The target is the peptide transporter permease SapC from Streptomyces.

Target sequence: MKNTTLAAAGIALGAGLGAAHLALTVKHHREEKHLRFARMHADLLRDTAADARLTAITNSGHYAELDDDERAQFMNANRWATLWSLMLRLGFKSRASFRPVAEAFMSGPVGQAFWRSARAHRRITARDKHDEAFNDLMNEAYVEATSEPSAV

Starting binder sequence: LLYDILLLMAETEEEKKVVRKYEKHFKKGLEYMKEEYGDGVTKKDIGIAEMFAVNDVLTEVAKLREERANQ

The two are predicted to dock like this:
């Protein structure tokens, strides 16, 4: 309960231990998601209203296949992934302490849908070994969550 | 199409290079998705991938414009 209680304020999860810690972390993440969704949605509406070119972008191409809730949902997931990647790079999280976070993220349908499309983009845009290590941990959790045991 | 719109919004050659970079990344990402998922790639999968490419363009362009405005 020592240092890991504090980082687990991050807490809980620094440990990734016990169902109670996981449940509290998921609840906190869900609450932050709602707050960030509301803010990001308001920011998008303001920016779109201020710039007709942004309106044309959101109504163009394959980007238009997503509704507003989906766009906010996946943009929020991308912000969390970017934060986690940065925390791993800066040493605020170890690979061992991040693995349970990745597993919890991929246990839900939003995480799986996000990473299904994001993994190619993140592979292409990886700058260095730190980005690759993050991607590998996310990929491991994704594969574990989405596939049956397979030798291939 | 979409990247033509982004190119029209670009104000400098540096910004146009960002647009072309992420168009290339998006196209390569489609190749990887088709390689991995085959016929299982959906329009929604492609839309999510394009959303990330567009977000990266807008983010980098905004940074370039902020740097110019602060000089």
């Amino acid at each position: 309960m020592k240092n890991t209680t504090l980082a687990a304020a991050g807490i809980a999860l620094g440990a990734g231990l016990g169902a109670a810690h996981l449940a509290l972390t998921v609840k906190h993440h869900r609450e932050e998601k709602h707050l960030r969704f509301a803010r990001m949605h308001a920011d998008l509406l303001r920016d779109t209203a201020a710039d007709a070119r942004l309106t044309a972008i959101t109504n163009s191409g394959h980007y238009a296949e997503l509704d507003d809730d989906e766009r906010a949902q996946f943009m929020n997931a991308n912000r969390w992934a970017t934060l986690w990647s940065l925390m791993l790079r800066l040493g605020f999280k170890s690979r061992a302490s991040f693995r349970p976070v990745a597993e919890a993220f991929m246990s839900g349908p939003v995480g799986q849908a996000f990473w299904r499309s994001a993994r190619a983009h993140r592979r292409i845009t990886a700058r260095d070994k730190h980005d690759e290590a993050f991607n590998d941990l996310m990929n491991e959790a994704y594969v574990e969550a989405t596939s049956e045991p397979s030798a291939v | 199409l979409l990247y033509d719109i982004l190119l029209l919004m670009a104000e400098t050659e540096e910004e146009k290079k960002v647009v072309r970079k992420y168009e290339k990344h998006f196209k390569k990402g489609l190749e990887y998705m088709k390689e991995e998922y085959g016929d299982g790639v959906t329009k929604k999968d492609i839309g999510i991938a394009e959303m990330f490419a567009v977000n990266d363009v807008l983010t980098e362009v905004a940074k370039l414009r902020e740097e110019r405005a602060n000089q």

Every structure and outcome here is a computed prediction, not a measurement.

Problem. What happens when the binder changes alanine 49 to leucine and phenylalanine 52 to proline? In its third helix, Ala49 grazes target Ser117, while Phe52 meets target Asn78, Phe114, Ala118 and His121.

Solution. The variant comes out behind in the prediction, with no reliable bound arrangement. Proline probably disrupts the helix. The start remains the working design, which only an improvement replaces.

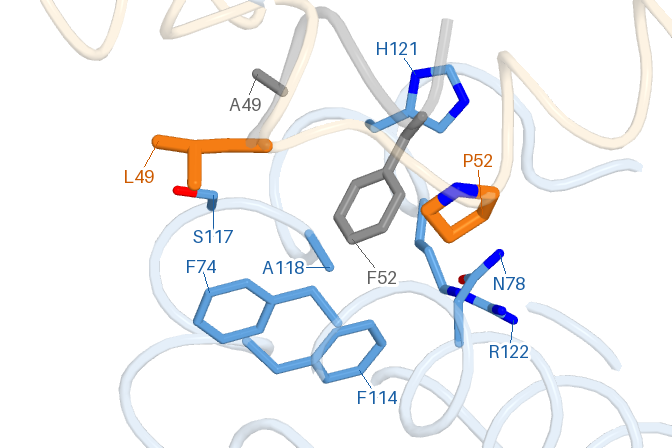
Phenylalanine 52 to proline and alanine 49 to leucine on the earlier pose, with old side chains gray, new ones orange and target residues, including Phe114 and Ser117, blue. These views use one predicted model apiece and draw its polar contacts as dashes; the discussion ignores those that don't recur across predictions.

Problem. Binder Met9 touches target Arg53 and Leu54, and binder Glu36 forms a salt bridge with target Arg119. How do methionine 9 to glutamine and glutamate 36 to tyrosine fare?

Solution. They fall behind in the prediction, and the binder's placement is uncertain. Losing the charge pair may contribute.

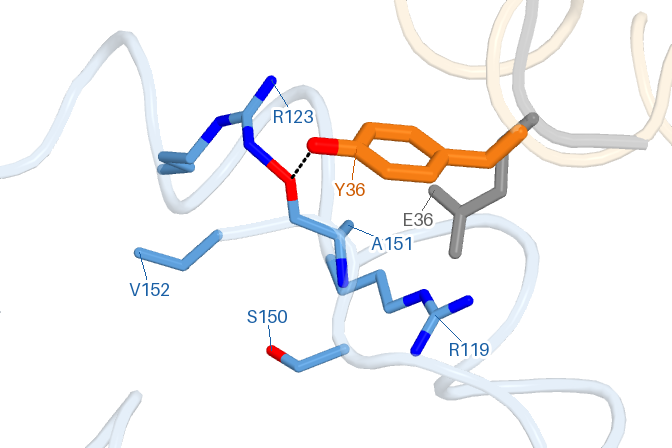
Glutamate 36 to tyrosine, with target Arg119 and Arg123.

Problem. In the binder's first helix, Leu2 touches target Ile57, while Leu8 has no consistent partner. What about leucine 2 to phenylalanine and leucine 8 to glutamate?

Solution. This pair comes out ahead in the prediction and is kept. Phe2 still meets target Ile57, and Glu8 brushes target Arg53. Charge attraction may help, though neither mutation is tested alone.

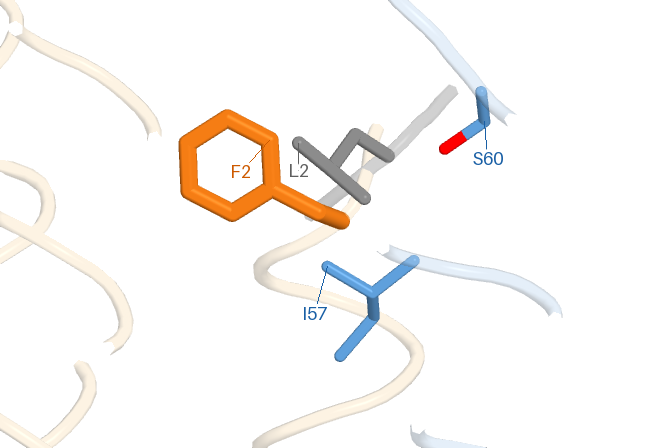
Leucine 2 to phenylalanine, with target Ile57 and Ser60.

Problem. Binder Ile46 rests against target His62, and binder Thr59 lacks a lasting contact. What follows from isoleucine 46 to threonine and threonine 59 to leucine?

Solution. The prediction puts them behind. Thr46 retains its partner and Leu59 skims target His41 and Leu44, but contacts elsewhere disappear, including a backbone hydrogen bond to target Ser117, possibly explaining the drop.

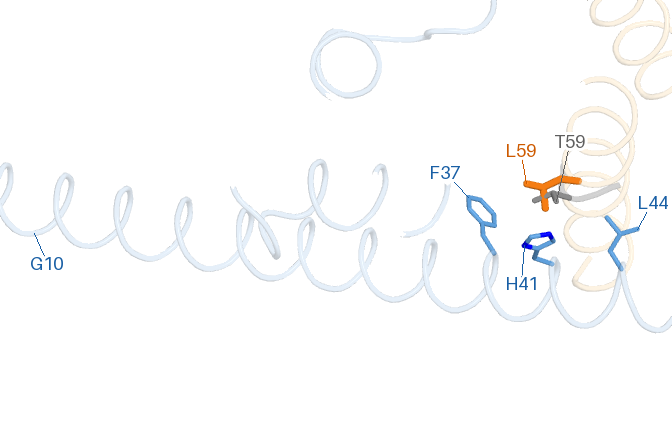
Threonine 59 to leucine, with target His41 and Leu44.

Problem. Near the binder's end, neither Arg65 nor Glu66 steadily engages the target. Do arginine 65 to phenylalanine and glutamate 66 to valine matter?

Solution. They come out far behind in the prediction. No dependable pose emerges, so contacts cannot explain why.

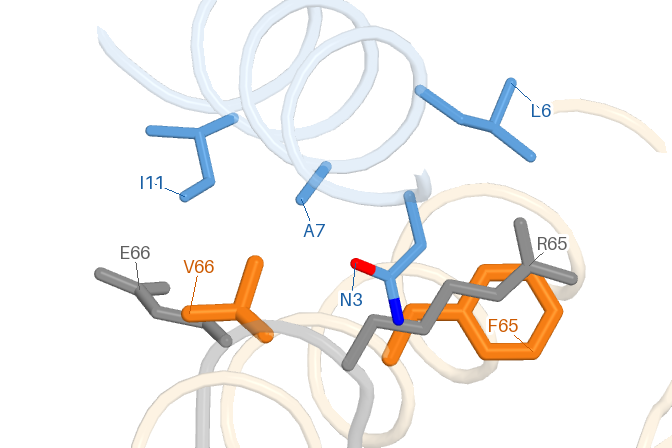
Glutamate 66 to valine and arginine 65 to phenylalanine on the earlier pose, with target Leu6 and Ala7.

Problem. Binder Leu1 has no regular partner, while binder Phe52 now meets target Phe74, Met75, Asn78, Phe114 and Ala118. How do leucine 1 to serine and phenylalanine 52 to leucine compare?

Solution. Far ahead in the prediction, both join the working design. Ser1 stays unengaged, while Leu52 contacts target Asn78, Ala118 and His121. Leucine may fit this pocket better than a bulky ring, although serine could contribute.

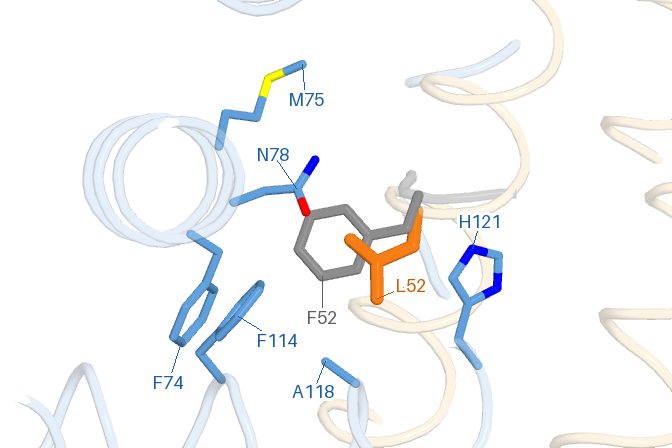
Phenylalanine 52 to leucine, with target Asn78, Ala118 and His121.

Problem. Binder Ile48 lies against target Leu66, Phe74 and Ser117, while binder Thr59 remains unengaged. What about isoleucine 48 to threonine and threonine 59 to tyrosine?

Solution. This trial lands far behind in the prediction. Tyr59 reaches target His41, but Thr48 loses target Leu66. A small polar side chain probably suits this greasy patch poorly.

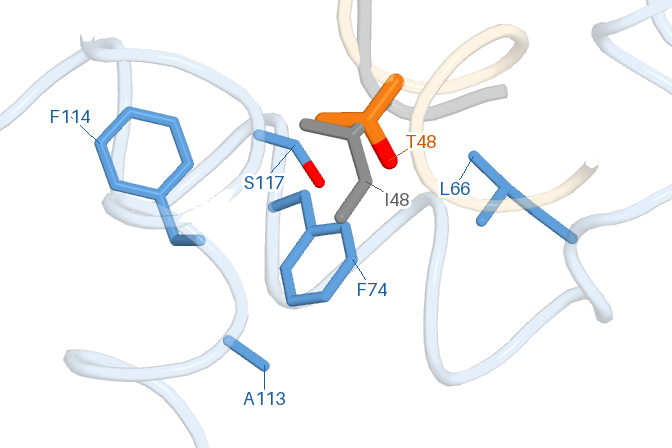
Isoleucine 48 to threonine, with target Leu66 and Phe74.

Problem. Tyr32, in the binder's second helix, covers target Ala120, Arg123 and Ile124. What if tyrosine 32 to alanine accompanies isoleucine 48 to valine at that same greasy patch?

Solution. The variant comes out far behind in the prediction. Ala32 scarcely reaches its partners, and Val48 loses target Leu66. Both shortened side chains plausibly leave gaps.

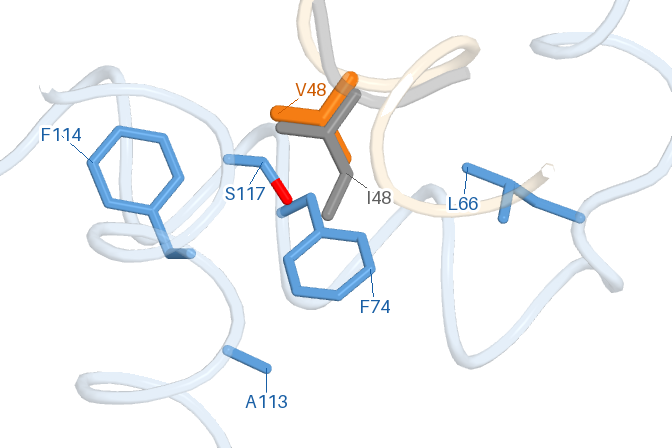
Isoleucine 48 to valine, with target Leu66 and Phe74.

Problem. Binder Glu36 pairs with target Arg119, and Val41, in a binder loop, grazes target Arg116. How do glutamate 36 to tyrosine and valine 41 to aspartate fare?

Solution. The prediction leaves them far behind, without a trustworthy pose. Both Tyr36 variants trail, suggesting the salt bridge matters, though neither isolates it.

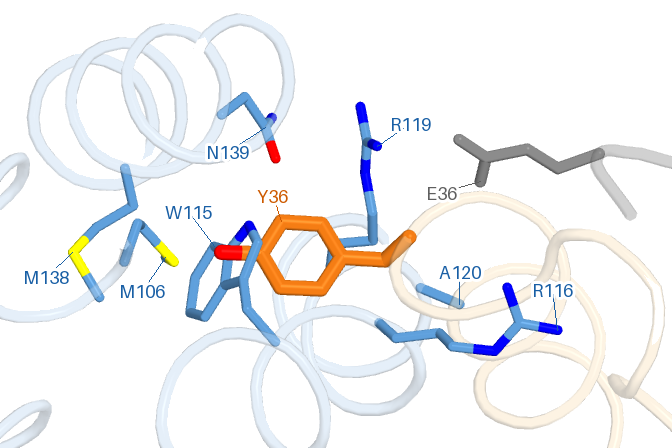
Glutamate 36 to tyrosine on the earlier pose, with target Arg116 and Arg119.

Problem. Binder Phe2 touches target Ile57, and binder Glu66 now touches target Arg36. What follows from phenylalanine 2 to alanine and glutamate 66 to isoleucine?

Solution. Both carry forward, coming out ahead in the prediction. Ala2 only brushes target Ile57 and Ser60, but Ile66 settles against target Phe37, Met40, His41 and Leu44. Covering this largely hydrophobic surface likely outweighs losing the ring.

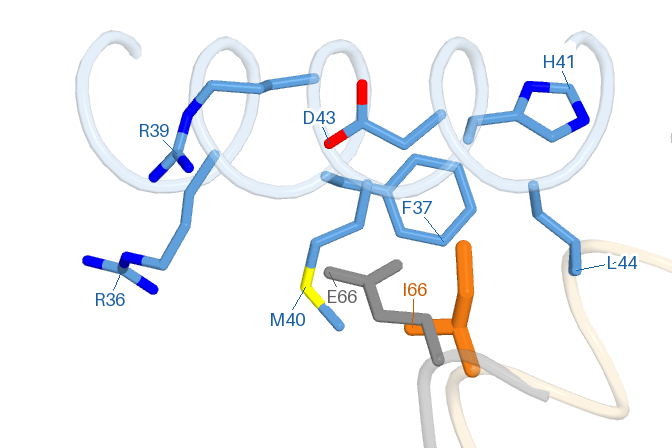
Glutamate 66 to isoleucine, with target Phe37, Met40 and Leu44.

Problem. Binder Asp45 forms a salt bridge with target Arg116, and binder Asp56 hydrogen-bonds to target His121. What about aspartate 45 to glutamine and aspartate 56 to serine?

Solution. They finish behind in the prediction. Both new residues hydrogen-bond to the same partners, but neutral glutamine cannot preserve the salt bridge, a likely cost.

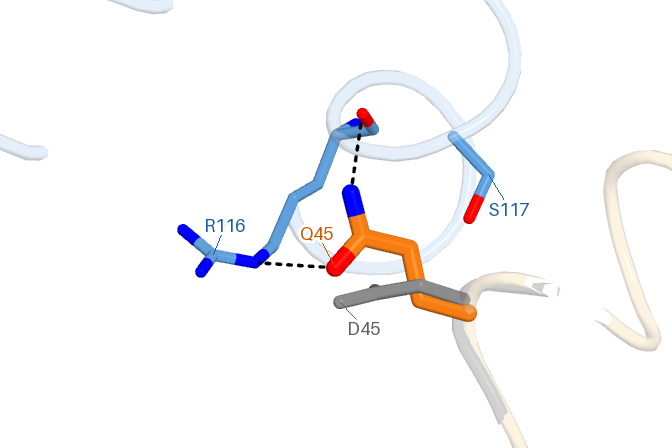
Aspartate 45 to glutamine, with target Arg116 and Ser117.

Problem. Binder Ala2 skims target Ile57 and Ser60, as binder Gly29 does target Ala120 and Ile124. How do alanine 2 to valine and glycine 29 to aspartate compare?

Solution. In the prediction they come out far behind. Both make fuller contact, and Asp29 adds target His121, which binder Tyr22 loses. Burying a charge in this tight space may be costly.

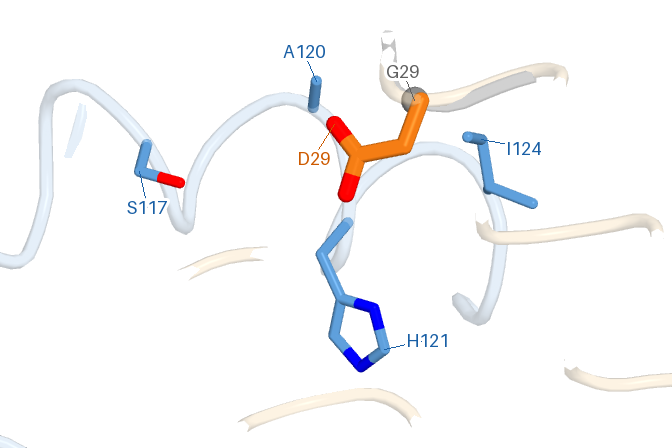
Glycine 29 to aspartate, with target Ala120, His121 and Ile124.

Problem. Binder Met9 touches target Arg53, while binder Leu52 meets target Asn78, Phe114, Ala118 and His121. What do methionine 9 to glutamine and leucine 52 to valine do?

Solution. They put the variant far behind in the prediction. Gln9 keeps its partner, but Val52 loses target Asn78 and Ala118, suggesting valine is too short.

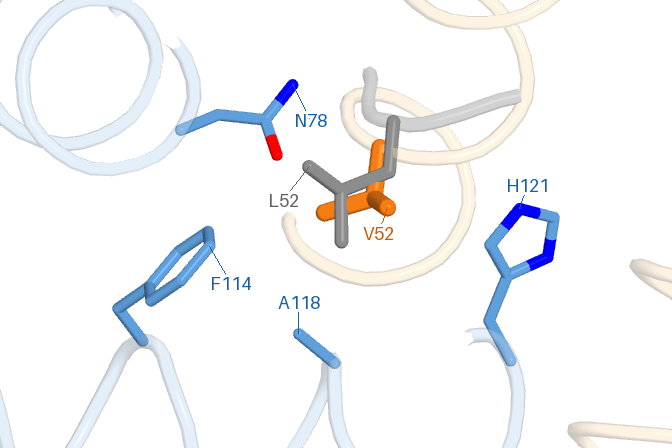
Leucine 52 to valine, with target Asn78, Phe114 and Ala118.

Problem. Binder Tyr37 leans on target Arg116 and hydrogen-bonds to its backbone. What if tyrosine 37 to leucine accompanies leucine 52 to phenylalanine in the pocket just described?

Solution. The pair trails far behind in the prediction. Leu37 keeps the contact but lacks the bonding hydroxyl, while Phe52 trades target His121 for Phe74. Either change could be responsible.

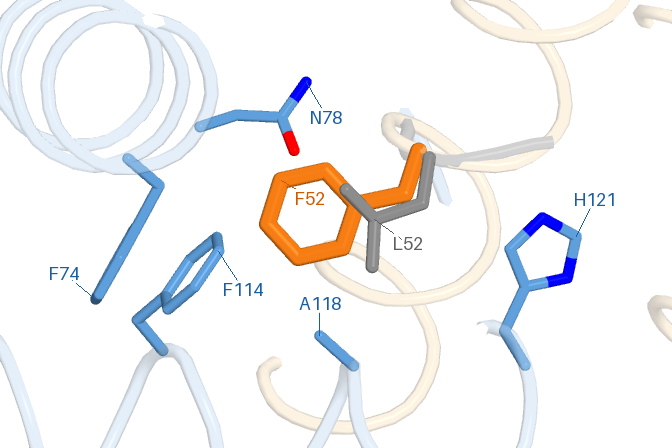
Leucine 52 to phenylalanine, with target Phe74, Phe114 and His121.

Problem. Binder His25 touches target Ile124 and Thr125, and binder Asp45 pairs with target Arg116. What about histidine 25 to tyrosine and aspartate 45 to glutamate?

Solution. They come out behind in the prediction. Both keep their partners, but binder Gly40 loses its backbone hydrogen bond to target Arg116. Glutamate's extra length may shift that arginine.

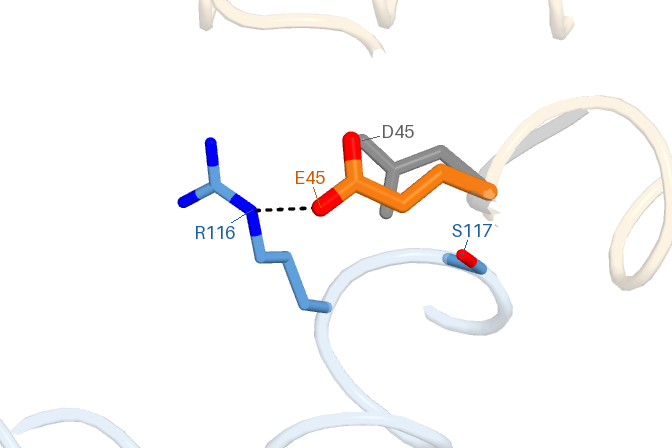
Aspartate 45 to glutamate, with target Arg116 and Ser117.

Problem. Binder Tyr22 contacts target His121, while binder Gly29 grazes target Ala120 and Ile124. How do tyrosine 22 to tryptophan and glycine 29 to alanine fare?

Solution. The prediction is about level, so the working design stays. Trp22 only brushes target His121 and Thr125, while Ala29 rests against target Ala120. Loss and gain may cancel.

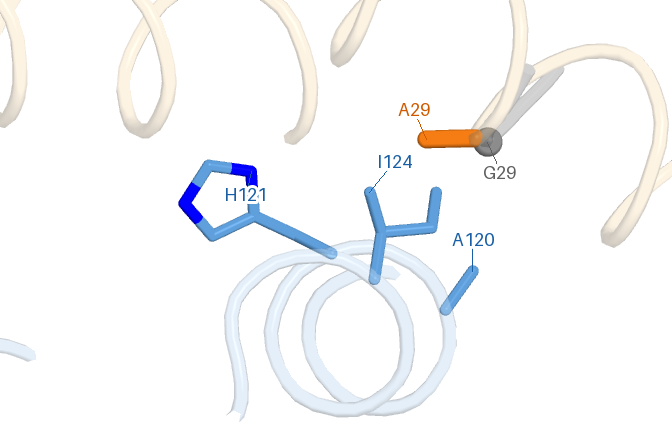
Glycine 29 to alanine, with target Ala120 and Ile124.

Problem. Binder Asp45 holds target Arg116, and binder Val54 meets target Ile57 and Tyr63. What follows from aspartate 45 to glutamate and valine 54 to isoleucine?

Solution. These conservative mutations come out far behind in the prediction. Their own contacts persist, but backbone hydrogen bonds from binder Gly40 and Ala49 vanish. The longer acid is again suspect, perhaps compounded by isoleucine's bulk.

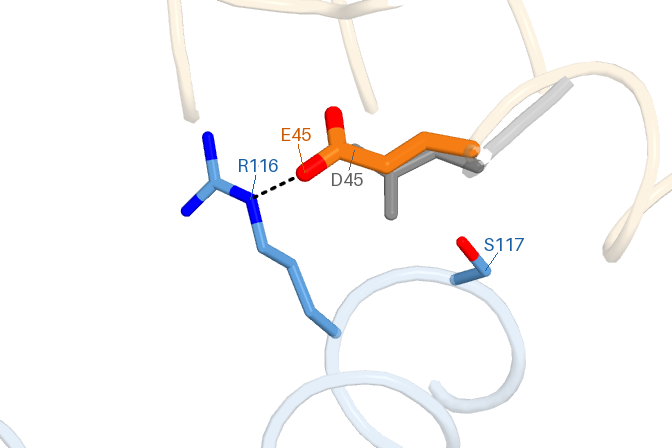
Aspartate 45 to glutamate, beside target Arg116 and Ser117.

Problem. Binder Met9 touches target Arg53, and binder His25 touches target Ile124 and Thr125. What about methionine 9 to lysine and histidine 25 to lysine?

Solution. The prediction places them behind. Lys9 stays beside target Arg53, where like charges may repel. Lys25 hydrogen-bonds to the backbone of target Ile124 but loses target Thr125.

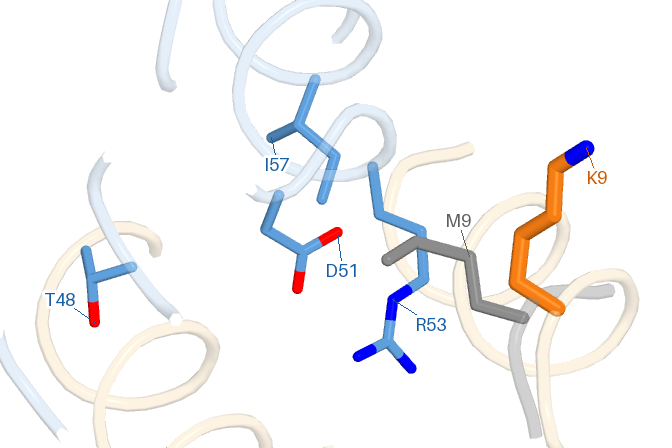
Methionine 9 to lysine, with target Asp51 and Arg53.

The best design overall comes from the tenth trial and is far ahead of the start in the prediction, with a confidently modelled interface. It carries Ser1, Ala2, Glu8, Leu52 and Ile66.

Final binder sequence: SAYDILLEMAETEEEKKVVRKYEKHFKKGLEYMKEEYGDGVTKKDIGIAEMLAVNDVLTEVAKLRIERANQ

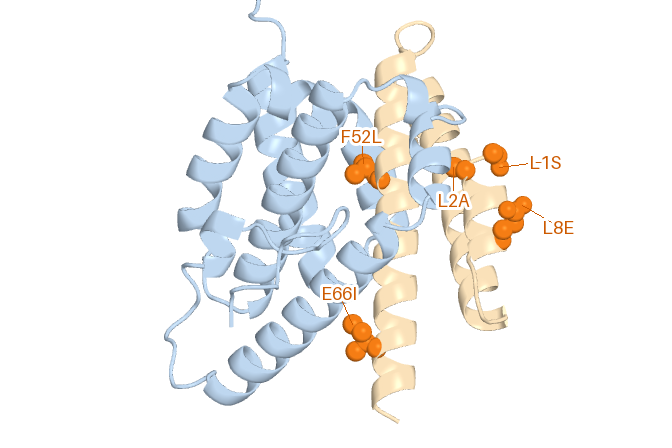
The final complex, with target pale blue, binder pale orange and side chains differing from the start as orange spheres.

With mutations tested only in pairs, each position's role is inferred. The predictions favor well-fitted hydrophobic side chains along the binder's third helix: isoleucine at 48 against target Leu66 and Phe74, leucine at 52 between target Asn78 and His121, and isoleucine at 66 against target Phe37, Met40 and Leu44.

Around that core, they favor binder acids facing target arginines, with Asp45 at Arg116 and Glu36 at Arg119. They also favor keeping binder Tyr32 for its broad ring and Tyr37 for its hydrogen bond. They disfavor proline at binder position 52, shorter side chains at 32, 48 or 52, a longer one at 45, an acid at 29, and positive charge beside target Arg53.